# A nanobody against epoxyqueuosine reductase QueH

The nanobody covers a surface of bacterial epoxyqueuosine reductase QueH where a helix runs beside a β-strand. The strand offers backbone hydrogen bonds, while charged side chains surround a small hydrophobic patch. All structures and binding effects described here come from computation, not measurement.

Target sequence: MKEKLLLHSCCGPCSTACIERLFPDYEITVFYYNPCITDTEEYMKRRESQIRFIEAMNRQHEAPEDRIRFADGDRDTEEYFRRVRGLEQEPEGGARCTVCFRQRLEESARYAKEHGFPLFTTTLTVSPHKDYPLISGIGKDIARETEGVEFLDIDFKKKAGFQRSVALSKEYGLYRQNFCGCEFSRRV

Starting nanobody sequence: QVQLQESGGGLVQPGGSLRLSCAASGGDFSFMSMSWVRQAPGEGREWVSSIDGTGKYTFYADSVKGRFTIARDNVKNTLYLLMDSLKSDDTAVYYCAKSTMIIGDGGGEHWGQGTQVTVSS

Predicted complex (target, then binder):
Amino acid sequence: MKEKLLLHSCCGPCSTACIERLFPDYEITVFYYNPCITDTEEYMKRRESQIRFIEAMNRQHEAPEDRIRFADGDRDTEEYFRRVRGLEQEPEGGARCTVCFRQRLEESARYAKEHGFPLFTTTLTVSPHKDYPLISGIGKDIARETEGVEFLDIDFKKKAGFQRSVALSKEYGLYRQNFCGCEFSRRV
Amino acid sequence: QVQLQESGGGLVQPGGSLRLSCAASGGDFSFMSMSWVRQAPGEGREWVSSIDGTGKYTFYADSVKGRFTIARDNVKNTLYLLMDSLKSDDTAVYYCAKSTMIIGDGGGEHWGQGTQVTVSS
């Protein structure tokens, strides 16, 4: 019997390898919550990629315990702007990104508690550019403060997770973005 | 906060049809994922159908698939449920809700007052 897991997802492509790795052991609900993606068109493209992948996986697996679910979190862009005020000029990976990770993981834990998920984790660790010890530390701190919810501590970049996410994204024809989604970290 | 008001319920014979409406005010309706949920007498709430903010993605419980159609009008800020081929088992109070769960079972976080649907010969 699979244990229930809430998987915070930053984007469809990033989630592919994470879902594949988690699928044997967990009943997965993907939680799309990314207030840092303030451009509506970019937000919707990433969300569509996520939904397309989930539907493709569900077509291949008919058992009820294998069904991947999708929960659409609030936009919360105004709260994001409030939290990062004064940090707009910070480099990627600096203080702004720490605030951003915390906002996303806090809401993931709140959602998990409210909706009866004993576990949550995040796709954020699949990226070679993101600091796993920082993200893991934030997730553990939040879980310690959230009764009945634990953080599943996985470094998804291990076992060539990023390369696998690229391969799966090509296989499923998913929109691939050229920046992390934060307007203050855009690379031209 | 979004405020939701359901309407369009009533008494109908088996095999009949009804169209439920849910008027939304407050908040940005076009970004909200919405659901219909029903509650029969003495039962818990049962998810019926969900639709994303754009209207592109719709999902249905197995018990209503093929008979019910969810839709939205983002100009009028209104959610709809077209119910065809109604059965006695469809008798319930129907609620619209702002929902986070689009794929899968899920209740909403904000509820309307409900509208009664009664299917009786």

Numbering is sequential along each chain and follows no antibody scheme. All mutations are in the binder's CDR loops.

## Round 1: Position 57

The first variant has asparagine in place of Tyr57, a CDR2 residue that hydrogen-bonds to target Glu48 and rests against Glu48 and Ile51. Its affinity is estimated to be lower than that of the starting design. No reliable binding arrangement emerges, perhaps because asparagine cannot cover the helix as a ring does.

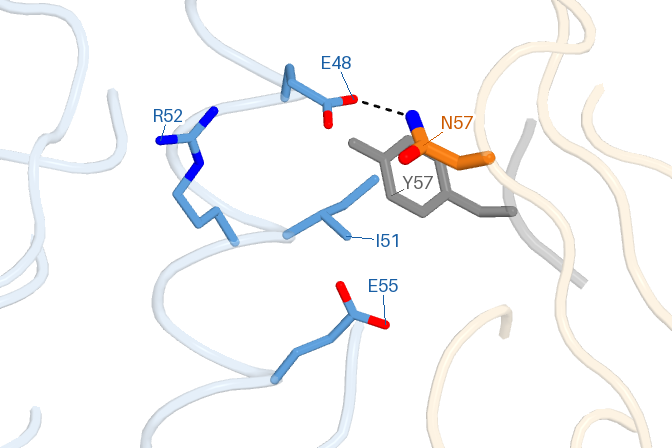
Asparagine (orange) in place of Tyr57 (gray), with target Glu48, Ile51, Arg52 and Glu55 in blue. Each close-up shows one of several predicted models, with close polar atoms joined by dashes; the text follows the consensus of the predictions, so the two can differ.

## Round 2: Position 33

Ser33 in CDR1 hydrogen-bonds to target Asp72. Against the starting design, arginine in place of Ser33 is predicted to make a much poorer binder. The complex cannot be modelled with confidence; arginine may be too long for this site.

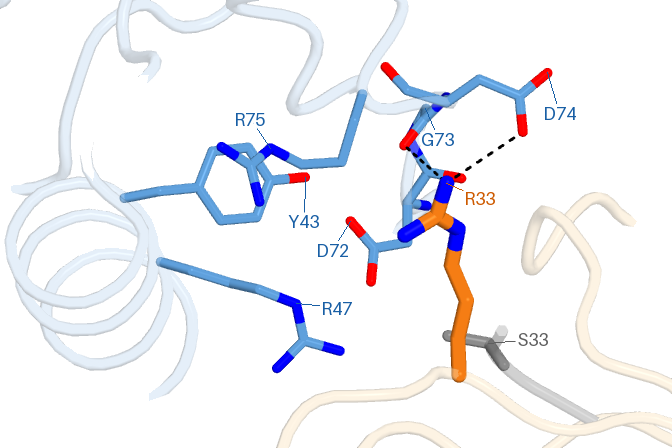
Arginine in place of Ser33, with target Arg47, Asp72 and Arg75.

## Round 3: Position 56

Lys56 in CDR2 forms a salt bridge with target Glu48. In this model, asparagine in place of Lys56 appears to leave binding no better or worse. Asparagine scarcely reaches Glu48, and binder Asp52 loses its salt bridge to target Arg47, although binder Phe31 gains a backbone hydrogen bond there. The lysine's charge pair seems dispensable, but the starting design stands.

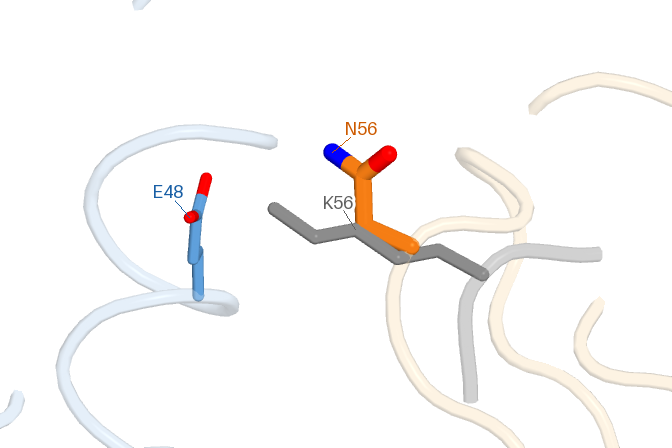
Asparagine in place of Lys56, with target Glu48.

## Round 4: Position 52

Asp52 in CDR2 lies against target Arg47 and forms a salt bridge with it. Glutamine in place of Asp52 is expected to give a far weaker binder. Its placement on the target is uncertain, and both the lost charge and the added length could contribute.

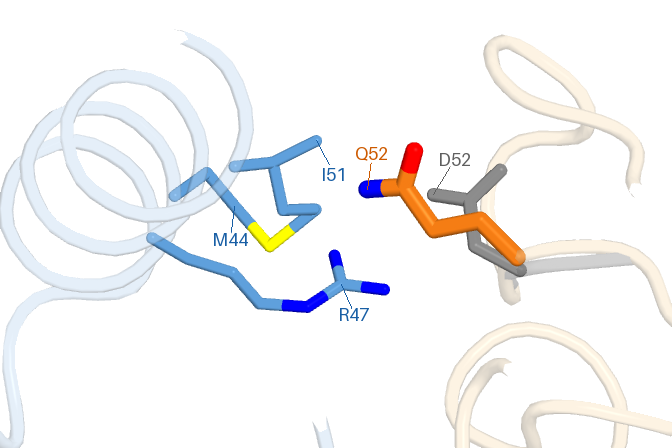
Glutamine in place of Asp52, overlaid on the earlier pose, with target Met44, Arg47 and Ile51.

## Round 5: Position 52

Tyrosine in place of Asp52 exchanges the same partner of target Arg47 for an aromatic ring. This variant's affinity is estimated to be far below that of the starting design. Again no dependable complex results, suggesting that the site prefers a short, acidic side chain.

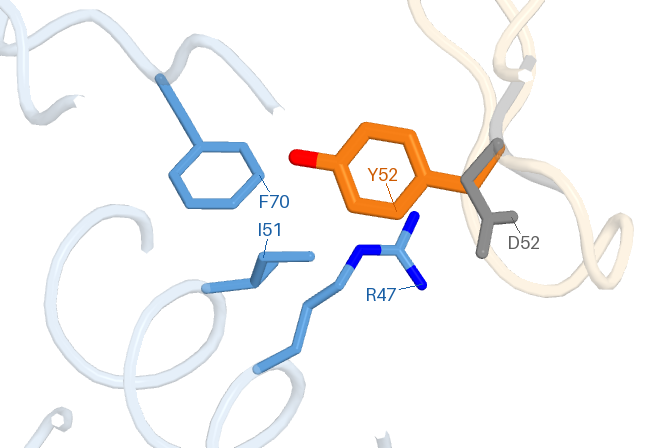
Tyrosine in place of Asp52, overlaid on the earlier pose, with target Arg47, Ile51 and Phe70.

## Round 6: Position 104

Gly104 in CDR3 only grazes target Arg67 and Arg69. Against the starting design, tyrosine in place of Gly104 is predicted to make a poorer binder. There are no trustworthy contacts to explain this, though the loop may need glycine's flexibility or small size.

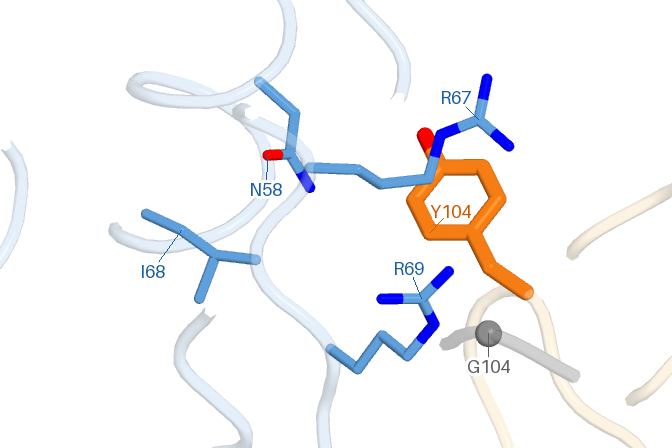
Tyrosine in place of Gly104, with target Asn58, Arg67, Ile68 and Arg69.

## Round 7: Positions 31 and 33

This round combines tyrosine in place of Phe31, which touches target Thr40 and Arg75, with tryptophan in place of Ser33, which bonds to target Asp72. In this model, the pair appears to leave the nanobody much worse at binding. No clear pose is found. Crowding at position 33 would agree with round 2, but neither mutation is isolated.

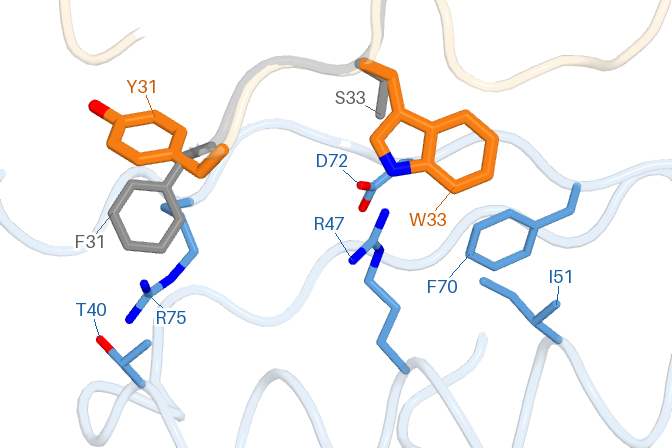
Tyrosine in place of Phe31 and tryptophan in place of Ser33, overlaid on the earlier pose, with target Thr40, Arg47, Asp72 and Arg75.

## Round 8: Positions 101 and 103

CDR3 receives isoleucine in place of Met101 and glutamine in place of Ile103. Met101 contacts target Thr29 and Ala71; Ile103 contacts target Ile54, Arg69 and Phe70, pairing backbones with the last. Swapping in both is expected to give a stronger binder, which becomes the best design so far.

Ile101 rests on target Arg69 and Ala71. Gln103 keeps contact with Arg69 and Phe70, bonds to the Phe70 backbone and adds a hydrogen bond to target Glu55. Elsewhere, CDR1 gains backbone hydrogen bonds while binder Asp52 loses its salt bridge. A polar link to the helix may help, but the credit cannot be divided between the mutations.

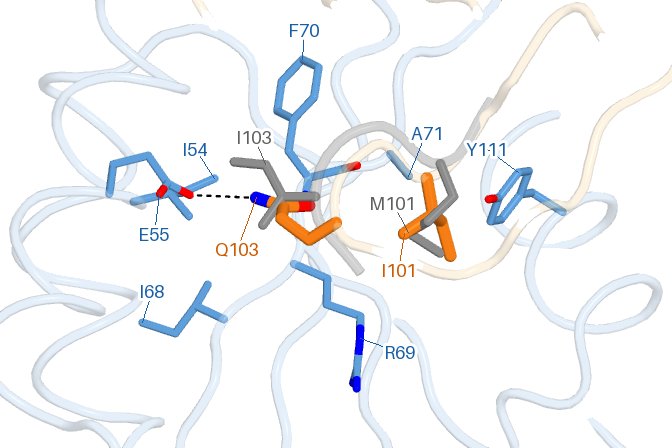
Isoleucine in place of Met101 and glutamine in place of Ile103, with target Glu55, Arg69, Phe70 and Ala71.

## Round 9: Position 102

Binder Ile102 sits against target Ile51 and Phe70 and pairs with the Phe70 backbone. With valine in place of Ile102, affinity is estimated to be far lower than that of the best design so far. The variant has no reliable pose. Valine is just one carbon smaller, so the hydrophobic patch probably demands a close fit.

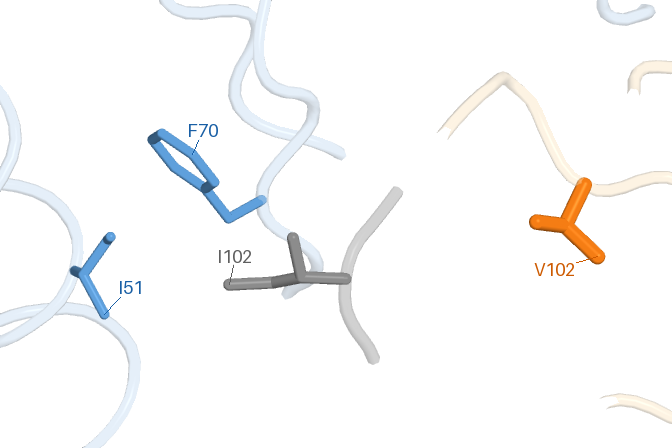
Valine in place of Ile102, overlaid on the earlier pose, with target Ile51 and Phe70.

## Round 10: Position 102

Glycine in place of Ile102 removes the side chain that meets target Ile51 and Phe70. Against the best design so far, it is predicted to make a much poorer binder. The binding geometry is unresolved, plausibly because glycine uncovers the patch and loosens the paired backbone.

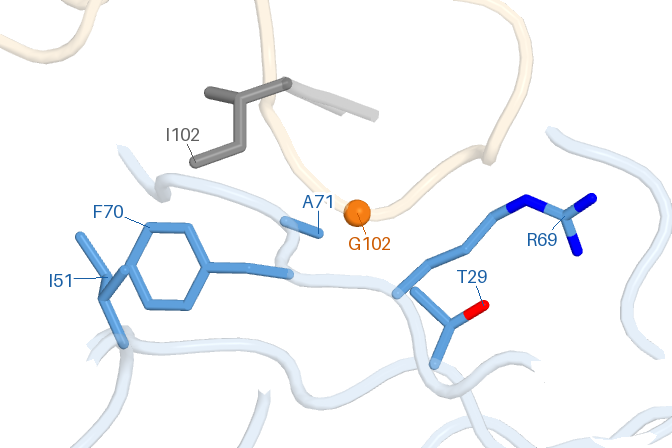
Glycine in place of Ile102, overlaid on the earlier pose, with target Ile51, Arg69 and Phe70.

## Round 11: Position 57

Binder Tyr57 now lies across target Glu48, Ile51 and Arg52, still hydrogen-bonded to Glu48. In this model, phenylalanine in place of Tyr57 appears to improve binding, and it is carried forward. The ring covers the same residues without the hydrogen bond, and binder Gln103 gains a bond to the backbone of target Ile68. Together with round 1, this suggests that the ring matters more than the hydroxyl.

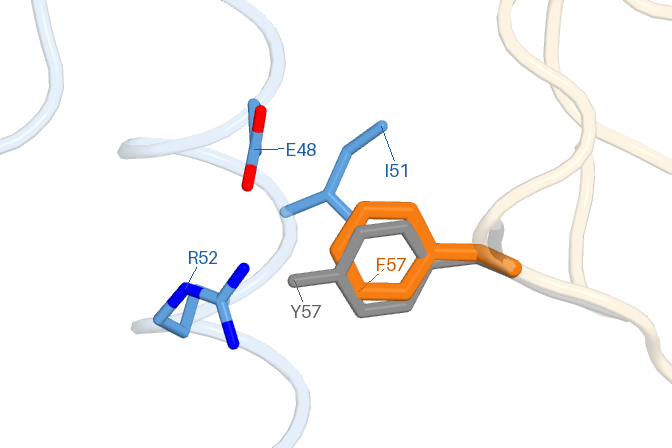
Phenylalanine in place of Tyr57, with target Glu48, Ile51 and Arg52.

## Round 12: Position 33

Binder Ser33 now touches target Asp72 and makes hydrogen bonds to it, including a backbone bond. Asparagine in place of Ser33 is expected to give a stronger binder, and it is kept. Asn33 bonds to both target Arg47 and Asp72, so its compact amide probably suits the space between opposite charges. Binder Asp52 regains its salt bridge and Thr100 its hydrogen bond to target Tyr111, although binder Phe31 loses contacts.

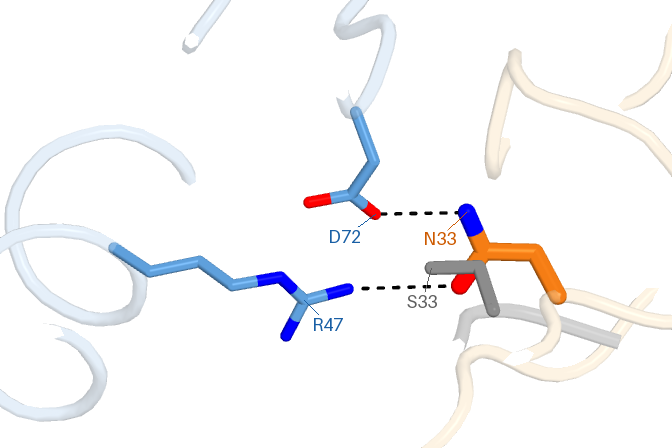
Asparagine in place of Ser33, with target Arg47 and Asp72.

## Round 13: Position 56

Asparagine in place of Lys56 again replaces the salt-bridge partner of target Glu48. The variant's affinity is estimated to be close to that of the best design so far. Asparagine only brushes Glu48, further evidence that the bridge adds little. Lys56 stays.

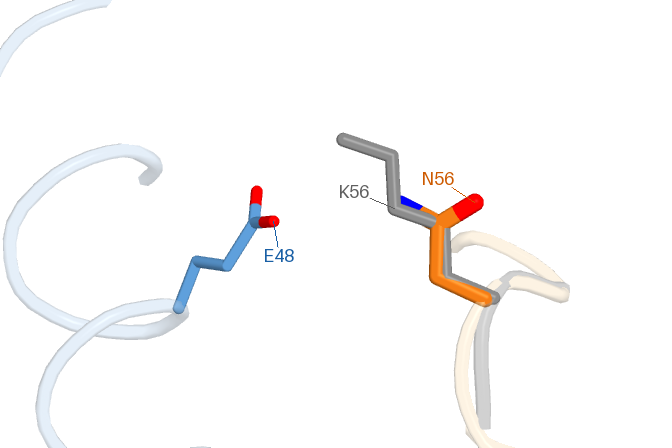
Asparagine in place of Lys56, beside target Glu48.

## Round 14: Positions 54 and 100

This variant has methionine in place of both Thr54 and Thr100. Thr54 lightly touches target Met44 and Arg47, whereas Thr100 pairs backbones with target Asp72 and rests against Tyr111, hydrogen-bonding to it. Against the best design so far, the pair is predicted to make a much poorer binder.

Met54 settles against target Met44 and binder Phe31 recovers some packing, but Met100 keeps only glancing contacts. The lost hydrogen bonds are a likely cause, though neither mutation is tested alone.

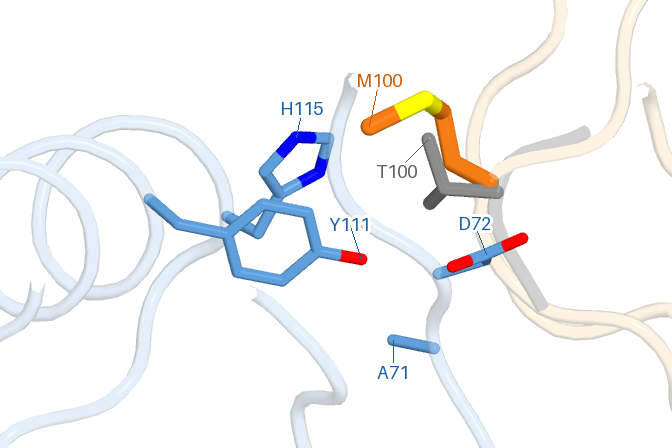
Methionine in place of Thr100, with target Ala71, Asp72, Tyr111 and His115.

## Round 15: Position 33

Binder Asn33 links target Arg47 and Asp72. In this model, aspartate in place of Asn33 appears to leave the nanobody far worse at binding. No convincing complex forms. Aspartate matches asparagine in size, so repulsion from Asp72 and the loss of a hydrogen-bond donor are plausible reasons.

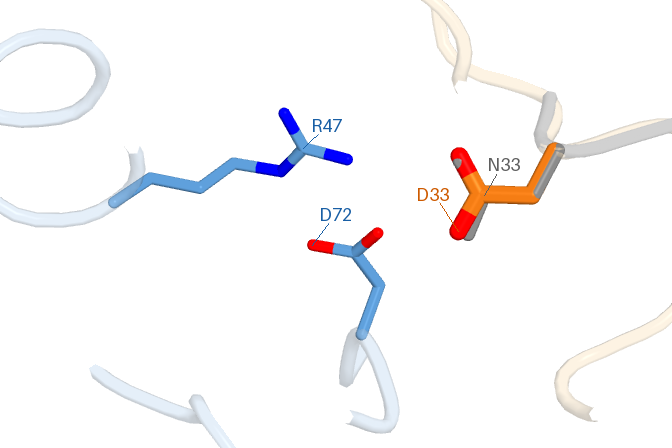
Aspartate in place of Asn33, overlaid on the earlier pose, with target Arg47 and Asp72.

## Round 16: Position 102

Binder Ile102 still contacts target Ile51 and Phe70, now with Phe57 and Asn33 in the design. Valine in place of Ile102 is expected to give a far weaker binder. The pose is again uncertain, and the intervening mutations apparently cannot compensate for the smaller side chain.

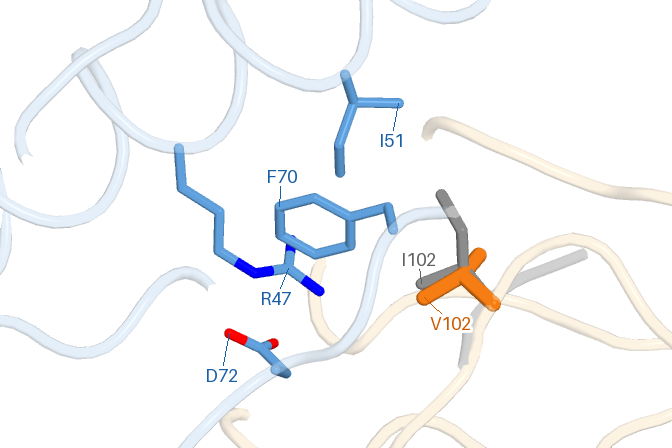
Valine in place of Ile102, with target Arg47, Ile51, Phe70 and Asp72.

## Round 17: Position 105

Asp105 in CDR3 forms a salt bridge with target Arg69. With leucine in place of Asp105, affinity is estimated to be higher than that of the best design so far, and the mutation is kept. A backbone hydrogen bond to Arg69 replaces the salt bridge, an exchange that does not by itself explain the gain.

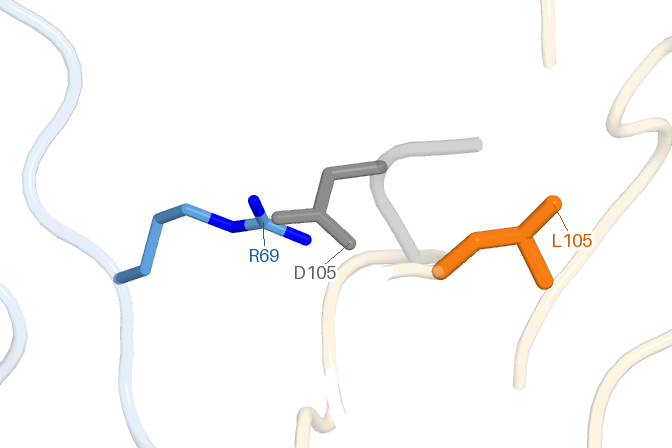
Leucine in place of Asp105, with target Arg69.

## What the target wants from a binder

The round 17 design is the best of the series and is predicted to bind far better than the start. It carries Asn33, Phe57, Ile101, Gln103 and Leu105.

Final nanobody sequence: QVQLQESGGGLVQPGGSLRLSCAASGGDFSFMNMSWVRQAPGEGREWVSSIDGTGKFTFYADSVKGRFTIARDNVKNTLYLLMDSLKSDDTAVYYCAKSTIIQGLGGGEHWGQGTQVTVSS

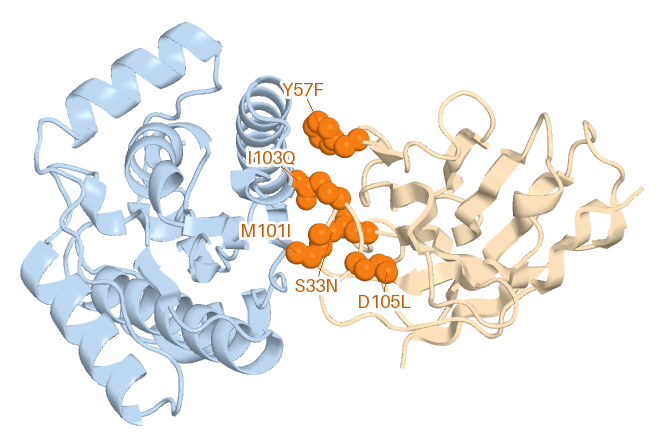
The final complex, with the target pale blue, the binder pale orange and side chains that differ from the start as orange spheres.

The predictions favor a CDR3 that pairs with the target strand, Thr100 against target Asp72 and Ile102 against target Phe70, with the full isoleucine side chain covering the hydrophobic patch. They also favor Ile101 and Gln103 as a pair, glycine over tyrosine at 104, and leucine over aspartate at 105.

Along the helix, they favor a plain aromatic ring at binder position 57 and a short acid at 52, facing target Arg47. Position 33 does best with a compact, neutral amide, while 56 accepts lysine or asparagine. The changes to avoid, by these predictions, are shrinking residue 102, placing bulk or negative charge at 33, putting larger neutral residues at 52, and introducing methionine at 54 and 100 together.